# Designing a nanobody against a RelE/ParE family toxin

A tryptophan on a strand near the N terminus marks the binding site on this target, a type II toxin-antitoxin system RelE/ParE family toxin from an unclassified Endozoicomonas. Nearby helices supply hydrophobic side chains and several acidic ones. All structures and binding outcomes here were computed, and none was tested experimentally.

Target sequence: MQVIWEIRAEQDLVEYQDYIHQFNPEASIQVVDRIFARLDTLVDQPLTGKPGRIHGTREFAIPDLPWTLIYRMQEVNLIVVVLHHRRKKPFTE

Starting nanobody: QVQLVESGGGLVQAGGSLRLSCAASGSISSINAMGWYRQAPGKQRELVAAIYFEIRIIYADSVKGRFTLSRDNAKNTVYLQMNSLKPEDTAVYYCNVKNGRQYWGQGTQVTVSS

A model of the two together, with the target as the first chain:
Amino acid sequence: MQVIWEIRAEQDLVEYQDYIHQFNPEASIQVVDRIFARLDTLVDQPLTGKPGRIHGTREFAIPDLPWTLIYRMQEVNLIVVVLHHRRKKPFTE
Amino acid sequence: QVQLVESGGGLVQAGGSLRLSCAASGSISSINAMGWYRQAPGKQRELVAAIYFEIRIIYADSVKGRFTLSRDNAKNTVYLQMNSLKPEDTAVYYCNVKNGRQYWGQGTQVTVSS
């Protein structure tokens, strides 16, 4: 199974990485690695995410991070549509 | 699947230079990131340098100004030019490619003698 990032989702990741980088450059690197590690796990079990609020999508809350991957399944591809940040969770520890 | 071919490691004296290369082949239609990590004995693997979405290059603070990452998109190859090497740069260097999943090279030893 391959993963395809739509342009919106790529932009979401870059914008969030830039934001973290302003405060902690090393944390920005680690966060990206953790997102991709969780995505790799999701590819092995793509039904782990719950049915999404947008019809035809699923939502996977990334453990220990304030993001949710919004994705859909298309044939043999997992398509990441949005990387959504939870507004109320402070980014600490 | 993605195959990674690494080259360029070795033994070098402090102050010297090495150039690592990593070529990715196979099912690579959507590469999200390519880069290098390193692991010294008894330590966790850490990022050295990576390029994300062909837009952003990030370096570990310990290598900024000394290491330069570059990519040849036509060959899906990433290069790490390592200058002004220090003994603390001694580690196994691993190529990493993110294409929805993660792929790791077998690693290449870099040893910097004083």
């Amino acid at each position: 199974m391959q993963v395809i990032w739509e342009i919106r989702a790529e932009q979401d990741l870059v914008e969030y990485q830039d934001y973290i980088h302003q405060f902690n450059p090393e944390a920005s690197i680690q966060v990206v690695d953790r997102i991709f590690a969780r995505l790799d796990t999701l590819v092995d079990q793509p039904l782990t995410g719950k049915p999404g609020r947008i019809h035809g999508t699923r939502e996977f809350a990334i453990p220990d991070l304030p993001w949710t991957l919004i994705y859909r399944m298309q044939e043999v591809n997992l398509i990441v549509v949005v990387l959504h940040h939870r507004r109320k969770k402070p980014f600490t520890e | 699947q993605v195959q990674l071919v690494e080259s360029g490691g070795g033994l070098v004296q402090a102050g010297g230079s090495l150039r690592l290369s990593c070529a990715a082949s196979g099912s690579i239609s959507s590469i999200n990131a390519m880069g290098w990590y390193r692991q010294a004995p008894g330590k966790q693997r850490e990022l050295v340098a990576a390029i994300y979405f062909e837009i952003r290059i990030i370096y570990a603070d310990s290598v900024k100004g000394r290491f330069t990452l570059s990519r040849d998109n036509a060959k899906n190859t990433v290069y790490l030019q390592m200058n002004s090497l220090k003994p603390e740069d001694t580690a196994v260097y691993y190529c990493n490619v993110k294409n929805g999943r993660q792929y790791w090279g077998q690693g290449t030893q870099v040893t910097v003698s004083s």

Numbering runs sequentially along each chain, not by an antibody scheme. Each mutant was made from, and compared with, the baseline: the best nanobody so far.

## 1. Q102S

Gln102, in the binder's CDR3, grazed target Asp33, Phe36, Ala37 and Asp40. With serine, predicted binding was unchanged. Ser102 brushed only Asp40, suggesting that the longer side chain had contributed little.

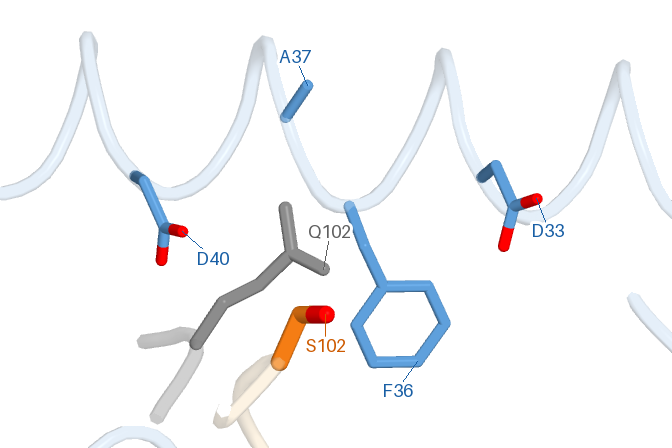
Q102S near target Asp33, Phe36, Ala37 and Asp40, with the old side chain gray, the new one orange and target residues blue. Only one of the repeated predictions is pictured each time, with dashes for its possible hydrogen bonds; the text goes by what most predictions agree on, which may be fewer bonds.

## 2. Q102K

The same loosely contacting glutamine became lysine, a substitution predicted to be tolerated without benefit. Lys102 skimmed target Ala37 and Asp40 but formed no salt bridge. Gln102 stayed.

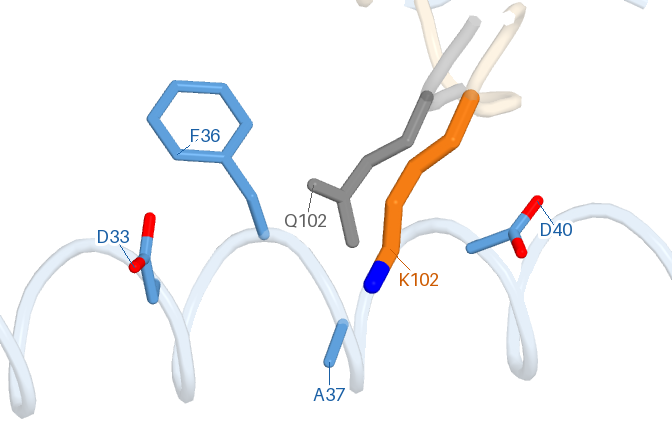
Q102K beside target Asp33, Phe36, Ala37 and Asp40.

## 3. G100I

Gly100 of CDR3 lay lightly against target Val3, Leu39, Asp40 and Val43. The isoleucine mutant ranked worse and could not be placed reliably on the target. A branched side chain may crowd this spot or restrict the loop's backbone.

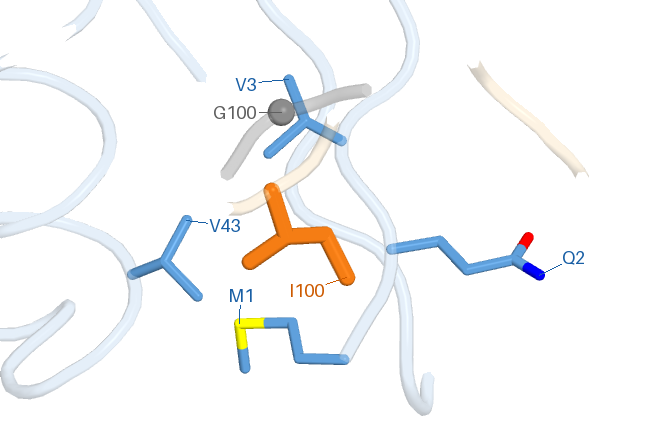
G100I with target Met1, Gln2, Val3 and Val43.

## 4. N32S/R101E

Asn32 of CDR1 rested on target Trp5 and Phe36, while Arg101 of CDR3 contacted Val43 and formed salt bridges with Asp40 and Asp44. The pair was predicted to be damaging, and no dependable complex emerged. Glutamate facing two aspartates is a plausible cause, though N32S may have contributed.

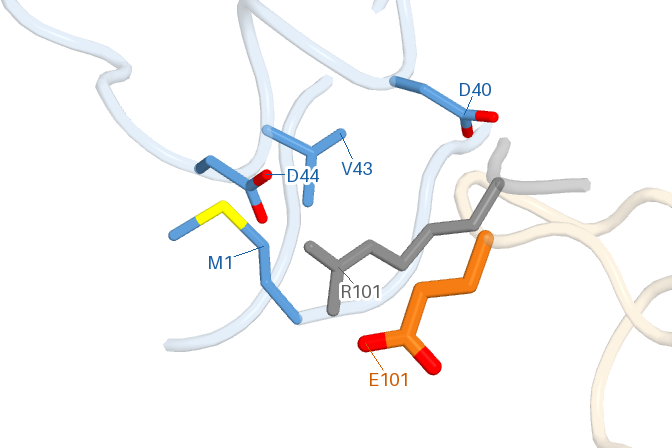
R101E with target Met1, Asp40, Val43 and Asp44.

## 5. G100Q/R101V

These substitutions replaced the glycine near target Val3 and the arginine paired with target Asp40 and Asp44. Predicted binding was reduced, and the binding orientation became uncertain. Added bulk, lost charge pairing or both could be responsible.

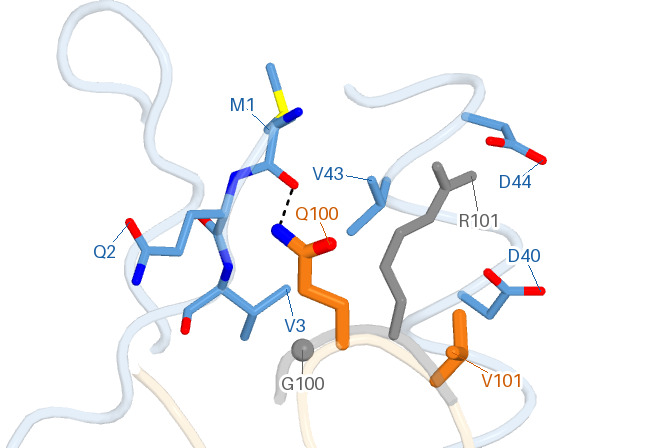
G100Q/R101V among target Met1, Gln2, Val3, Asp40, Val43 and Asp44.

## 6. R56Y

Arg56 of CDR2 formed a salt bridge with target Asp18. Tyrosine improved the modelled interface greatly and entered the baseline. Its ring lay on target Val14, and binder Tyr52 gained contact with target Phe36, although Lys98 of CDR3 lost its salt bridge to target Asp33. Covering a hydrophobic patch was probably worth more than an exposed ion pair.

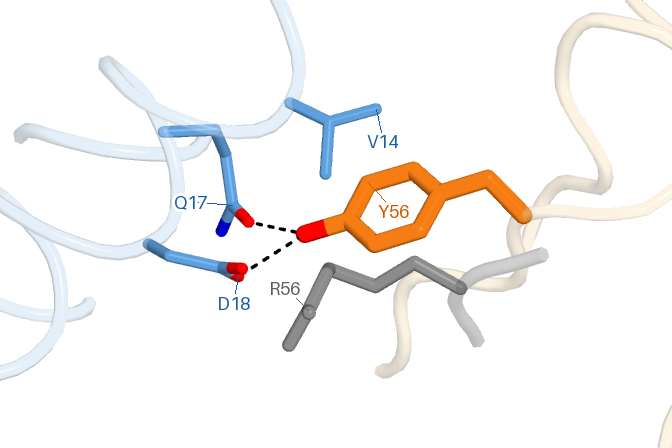
R56Y beside target Val14, Gln17 and Asp18.

## 7. Y56L/N99I

Tyr56 covered target Val14, and Asn99 of CDR3 only brushed the target's first three residues. The mutant ranked level with the baseline and was set aside. Leu56 contacted Val14 and Gln17, while Ile99 made a backbone-to-backbone hydrogen bond with Val3. Leucine may supply similar hydrophobic cover, unless the two substitutions offset each other.

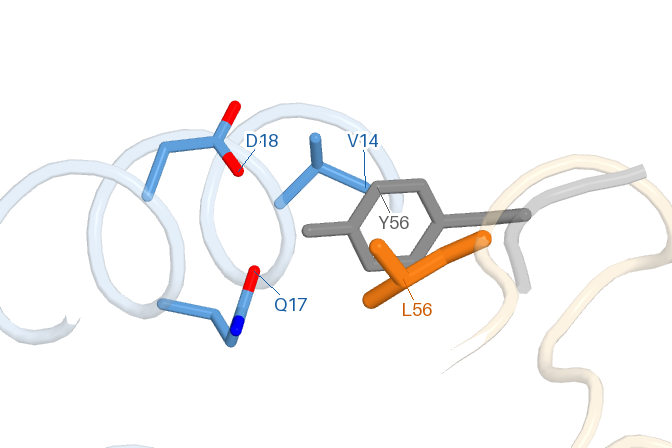
Y56L beside target Val14, Gln17 and Asp18.

## 8. F53Y

Phe53 of CDR2 nestled against target Trp5, Glu10 and Leu13. Adding a hydroxyl was expected to reduce affinity sharply. The nanobody shifted, and Tyr53 moved onto target Val14, which binder Tyr56 no longer touched. The original niche probably could not accommodate the extra polar group.

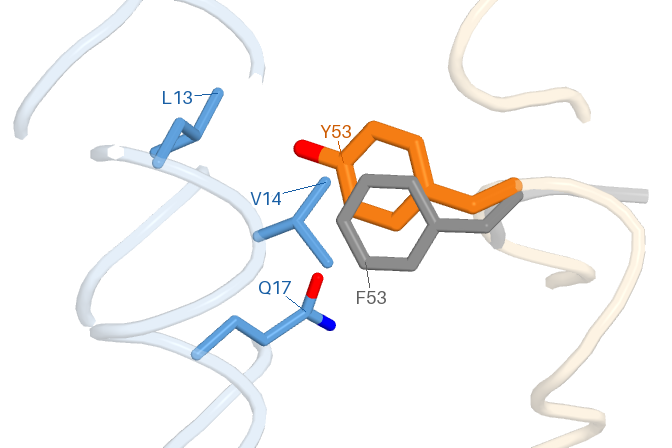
F53Y with target Leu13, Val14 and Gln17, the old binder overlaid on the new pose.

## 9. Y56R/G100Y

Tyr56, on target Val14, reverted to arginine, and Gly100, near target Val3, became tyrosine. The modelled interface deteriorated greatly. Arg56 regained its salt bridge with Asp18 and still touched Val14, while Tyr100 lay against Val3 and Val43. Undoing R56Y could explain the loss by itself, so the effect of Tyr100 remained unclear.

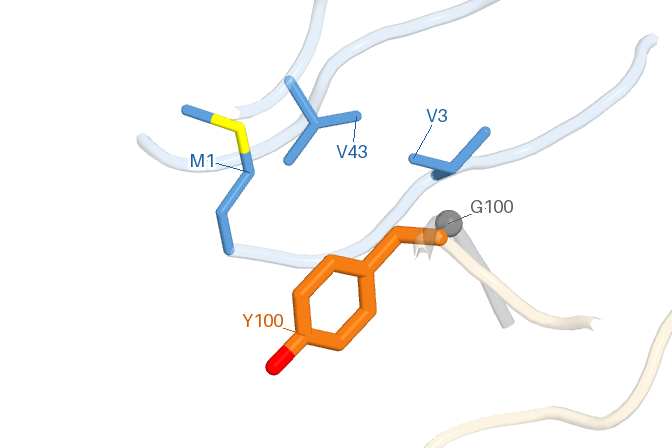
G100Y with target Met1, Val3 and Val43.

## 10. F53I/G100R

Phe53 sat against target Trp5, Glu10 and Leu13, and Gly100 lightly met the surface around Val43. Replacing both gave a mutant that ranked far worse and had no reliable placement. Both positions had already proved sensitive, so either substitution might be the cause.

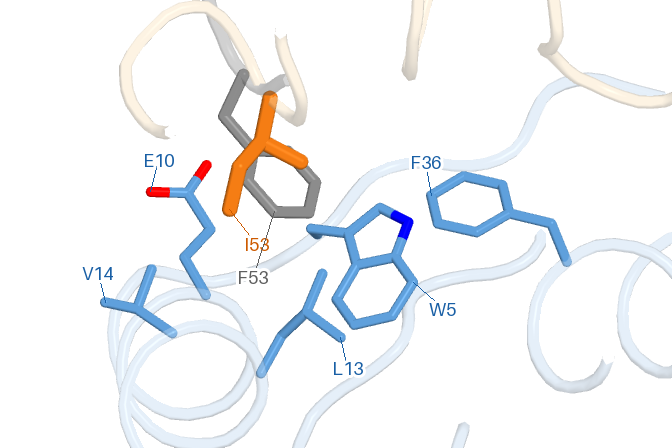
F53I among target Trp5, Glu10, Leu13, Val14 and Phe36.

## 11. E54R/N99T

Glu54 of CDR2 had no lasting target contact, and Asn99 grazed target Met1, Gln2 and Val3. Predicted binding was improved, and both substitutions were kept. Arg54 formed a salt bridge with target Glu10; Thr99 contacted Gln2 and hydrogen-bonded to Val3, backbone to backbone. Binder Ser27, Ser29 and Ser30 also gained backbone hydrogen bonds to Gln2. Better charge matching and a firmer hold on the strand may both have helped.

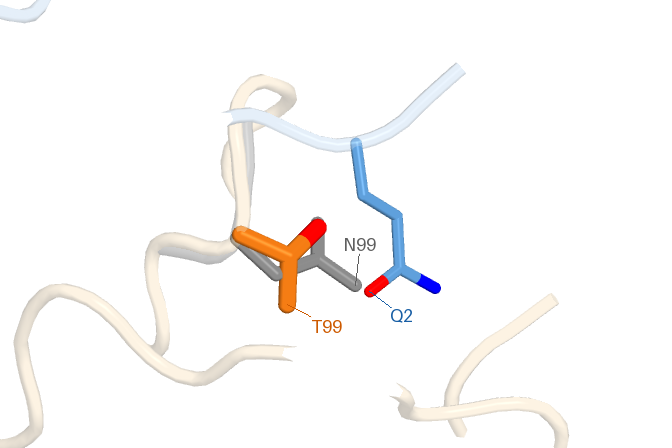
N99T beside target Gln2.

## 12. I28H/N32I

In CDR1, Ile28 skimmed target Gln2, while Asn32 touched Trp5 and hydrogen-bonded to the Val3 backbone. This combination was predicted to be severely damaging. His28 remained marginal, but Ile32 moved to target Leu13 as the nanobody shifted and lost hydrogen bonds to Gln2. Isoleucine's nonpolar side chain may have released the strand.

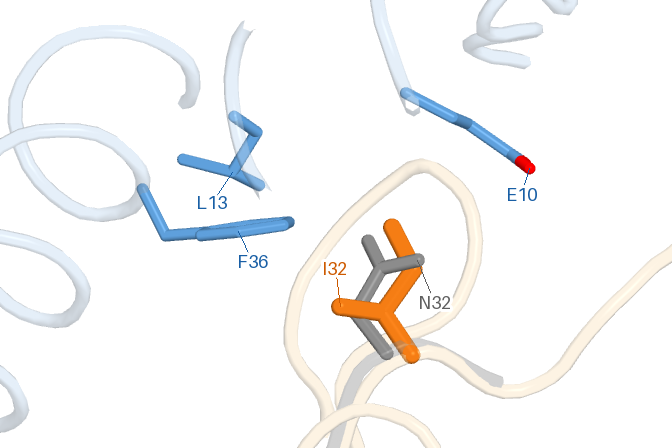
N32I with target Glu10, Leu13 and Phe36, the old binder overlaid on the new pose.

## 13. S29R/Y56W

Ser29 hydrogen-bonded to target Gln2; Tyr56 contacted target Val14 and Gln17 and by now hydrogen-bonded to Gln17 and Asp18. The substitutions were expected to enhance affinity and joined the baseline. Arg29 held Gln2 and reached the Val76 backbone and Asn77 with hydrogen bonds. Trp56 gave up the tyrosine's hydrogen bonds but spread across Leu13, Val14 and Gln17. Longer polar reach and broader hydrophobic cover are both plausible contributors.

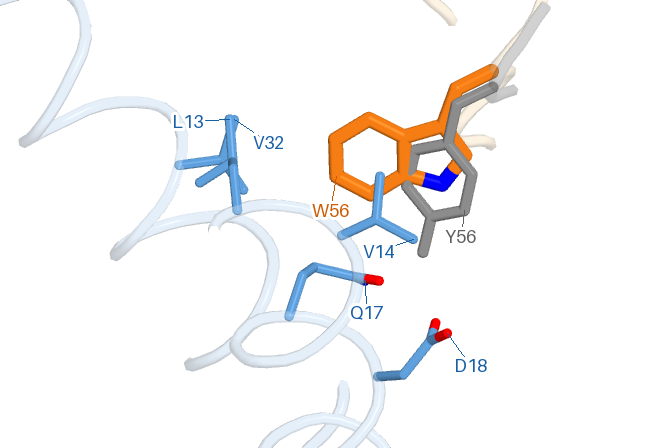
Y56W among target Leu13, Val14, Gln17, Asp18 and Val32.

## 14. S27T

Ser27 of CDR1 made a backbone hydrogen bond to target Gln2. Threonine left predicted binding unchanged and was not adopted. The bond persisted, as befits a contact made by the main chain.

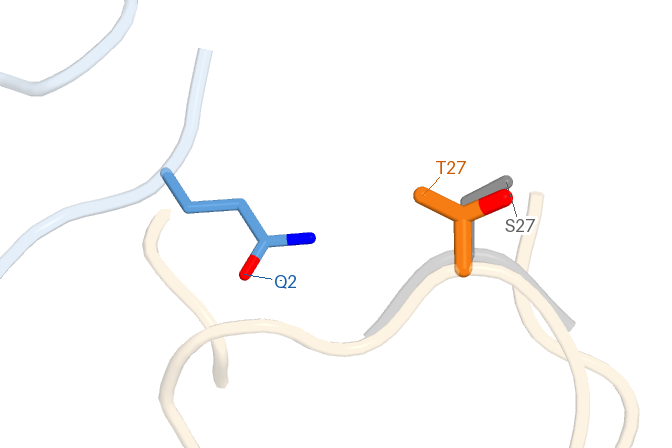
S27T beside target Gln2.

## 15. R29S/N32S

Arg29 linked target Gln2, Val76 and Asn77, and Asn32 engaged Val3 and Trp5. With serine at both positions, the modelled interface deteriorated. Ser29 bonded only to Gln2, and Ser32 touched Phe36. The shorter side chains probably could not span the same hydrogen-bond network.

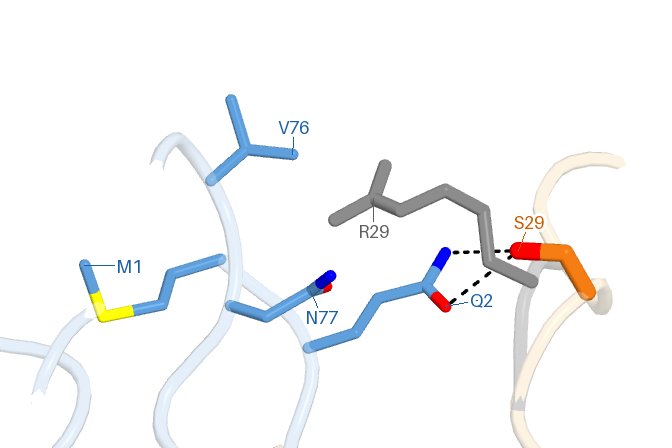
R29S with target Met1, Gln2, Val76 and Asn77.

## 16. N32D/Y59F

Asn32 bonded to the target's Val3 backbone, whereas Tyr59 of CDR2 scarcely met target Ile29. Predicted binding was greatly reduced. Phe59 remained peripheral, and Asp32 contacted Trp5 and Phe36 without the Val3 bond. Exchanging a hydrogen-bond donor for a charge beside aromatic rings is the likelier cause, although it was not tested alone.

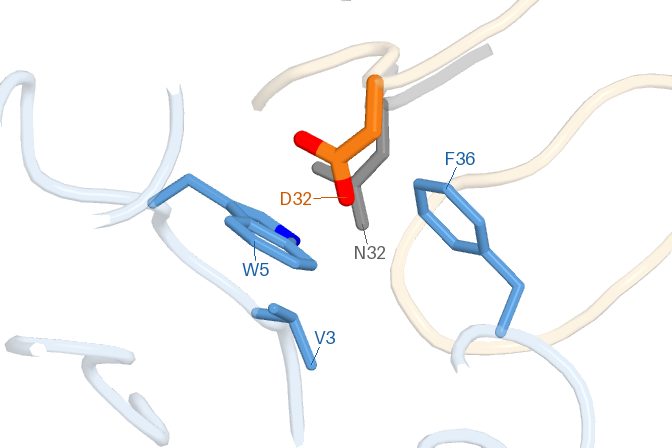
N32D with target Val3, Trp5 and Phe36.

## 17. Y52N/T99I

Tyr52 of CDR2 lay on target Val32 and Phe36, and Thr99 held Gln2 and Val3. The mutant ranked worse and adopted a different orientation, with Asn52 against target Gln17 and Ile99 lacking persistent contact. Since an earlier mutant had accommodated Ile99, loss of the aromatic ring is the stronger suspect.

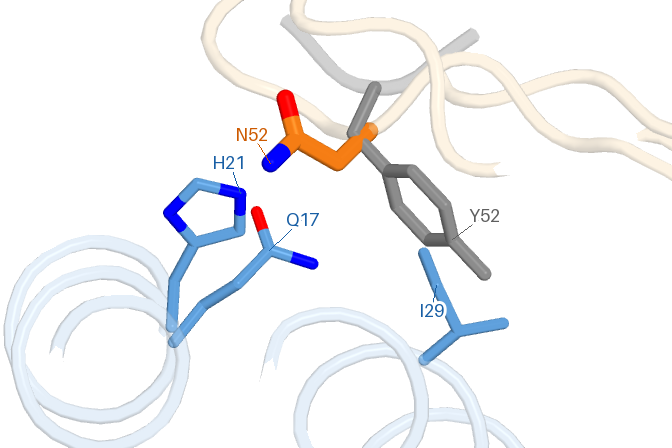
Y52N with target Gln17, His21 and Ile29, the old binder overlaid on the new pose.

## 18. Y52T/Y59I

Tyr52 covered target Val32 and Phe36, while Tyr59 grazed target Ile29. Replacing both was predicted to be highly damaging, and no trustworthy complex was obtained. Threonine may be too small to cover the hydrophobic patch, though Ile59 could also have disturbed CDR2.

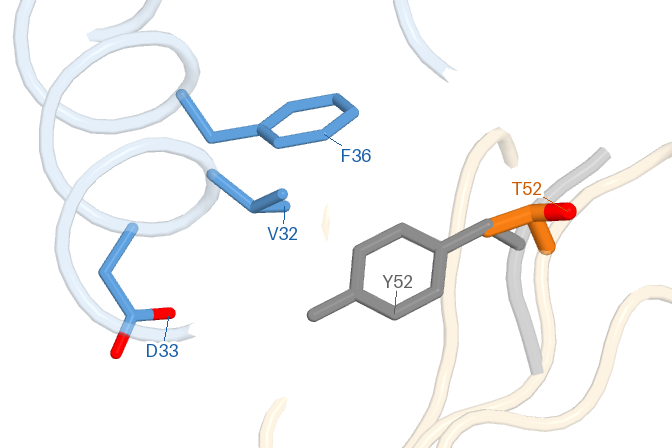
Y52T with target Val32, Asp33 and Phe36, the mutant overlaid on the earlier design's pose.

## What the target wants from a binder

The best design came from mutant 13 and carried S29R, E54R, R56W and N99T relative to the start. It ranked far better than the starting nanobody, with a confidently predicted interface.

Final nanobody: QVQLVESGGGLVQAGGSLRLSCAASGSIRSINAMGWYRQAPGKQRELVAAIYFRIWIIYADSVKGRFTLSRDNAKNTVYLQMNSLKPEDTAVYYCNVKTGRQYWGQGTQVTVSS

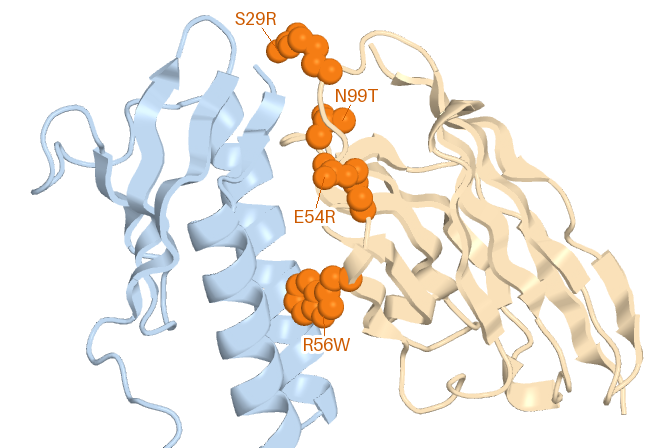
The final complex, with the target pale blue, the binder pale orange and side chains that differ from the start as orange spheres.

The predictions favor hydrophobic cover from CDR2: Phe53 against target Trp5, Leu13 and Phe36, Tyr52 on target Val32 and Phe36, and a large uncharged residue at binder position 56 over target Val14. The binder's framework extends this surface, with Leu47 on target Ile29 and Tyr37 hydrogen-bonded to target Asp33.

Along the target's N-terminal strand, they favor hydrogen bonds to Gln2 and Val3 from binder Arg29, Ser30, Asn32 and Thr99. Binder Arg101 suits the acidic patch at target Asp44. Arg54 was retained too, but its salt bridge was not among the final contacts. Binder positions 27 and 102 tolerated the substitutions tried.

The predictions argue against tyrosine at binder position 53, arginine at 56 and isoleucine at 100. On weaker evidence from paired substitutions, they also discourage other replacements of Gly100, shrinking Tyr52, and replacing Asn32 or Arg101.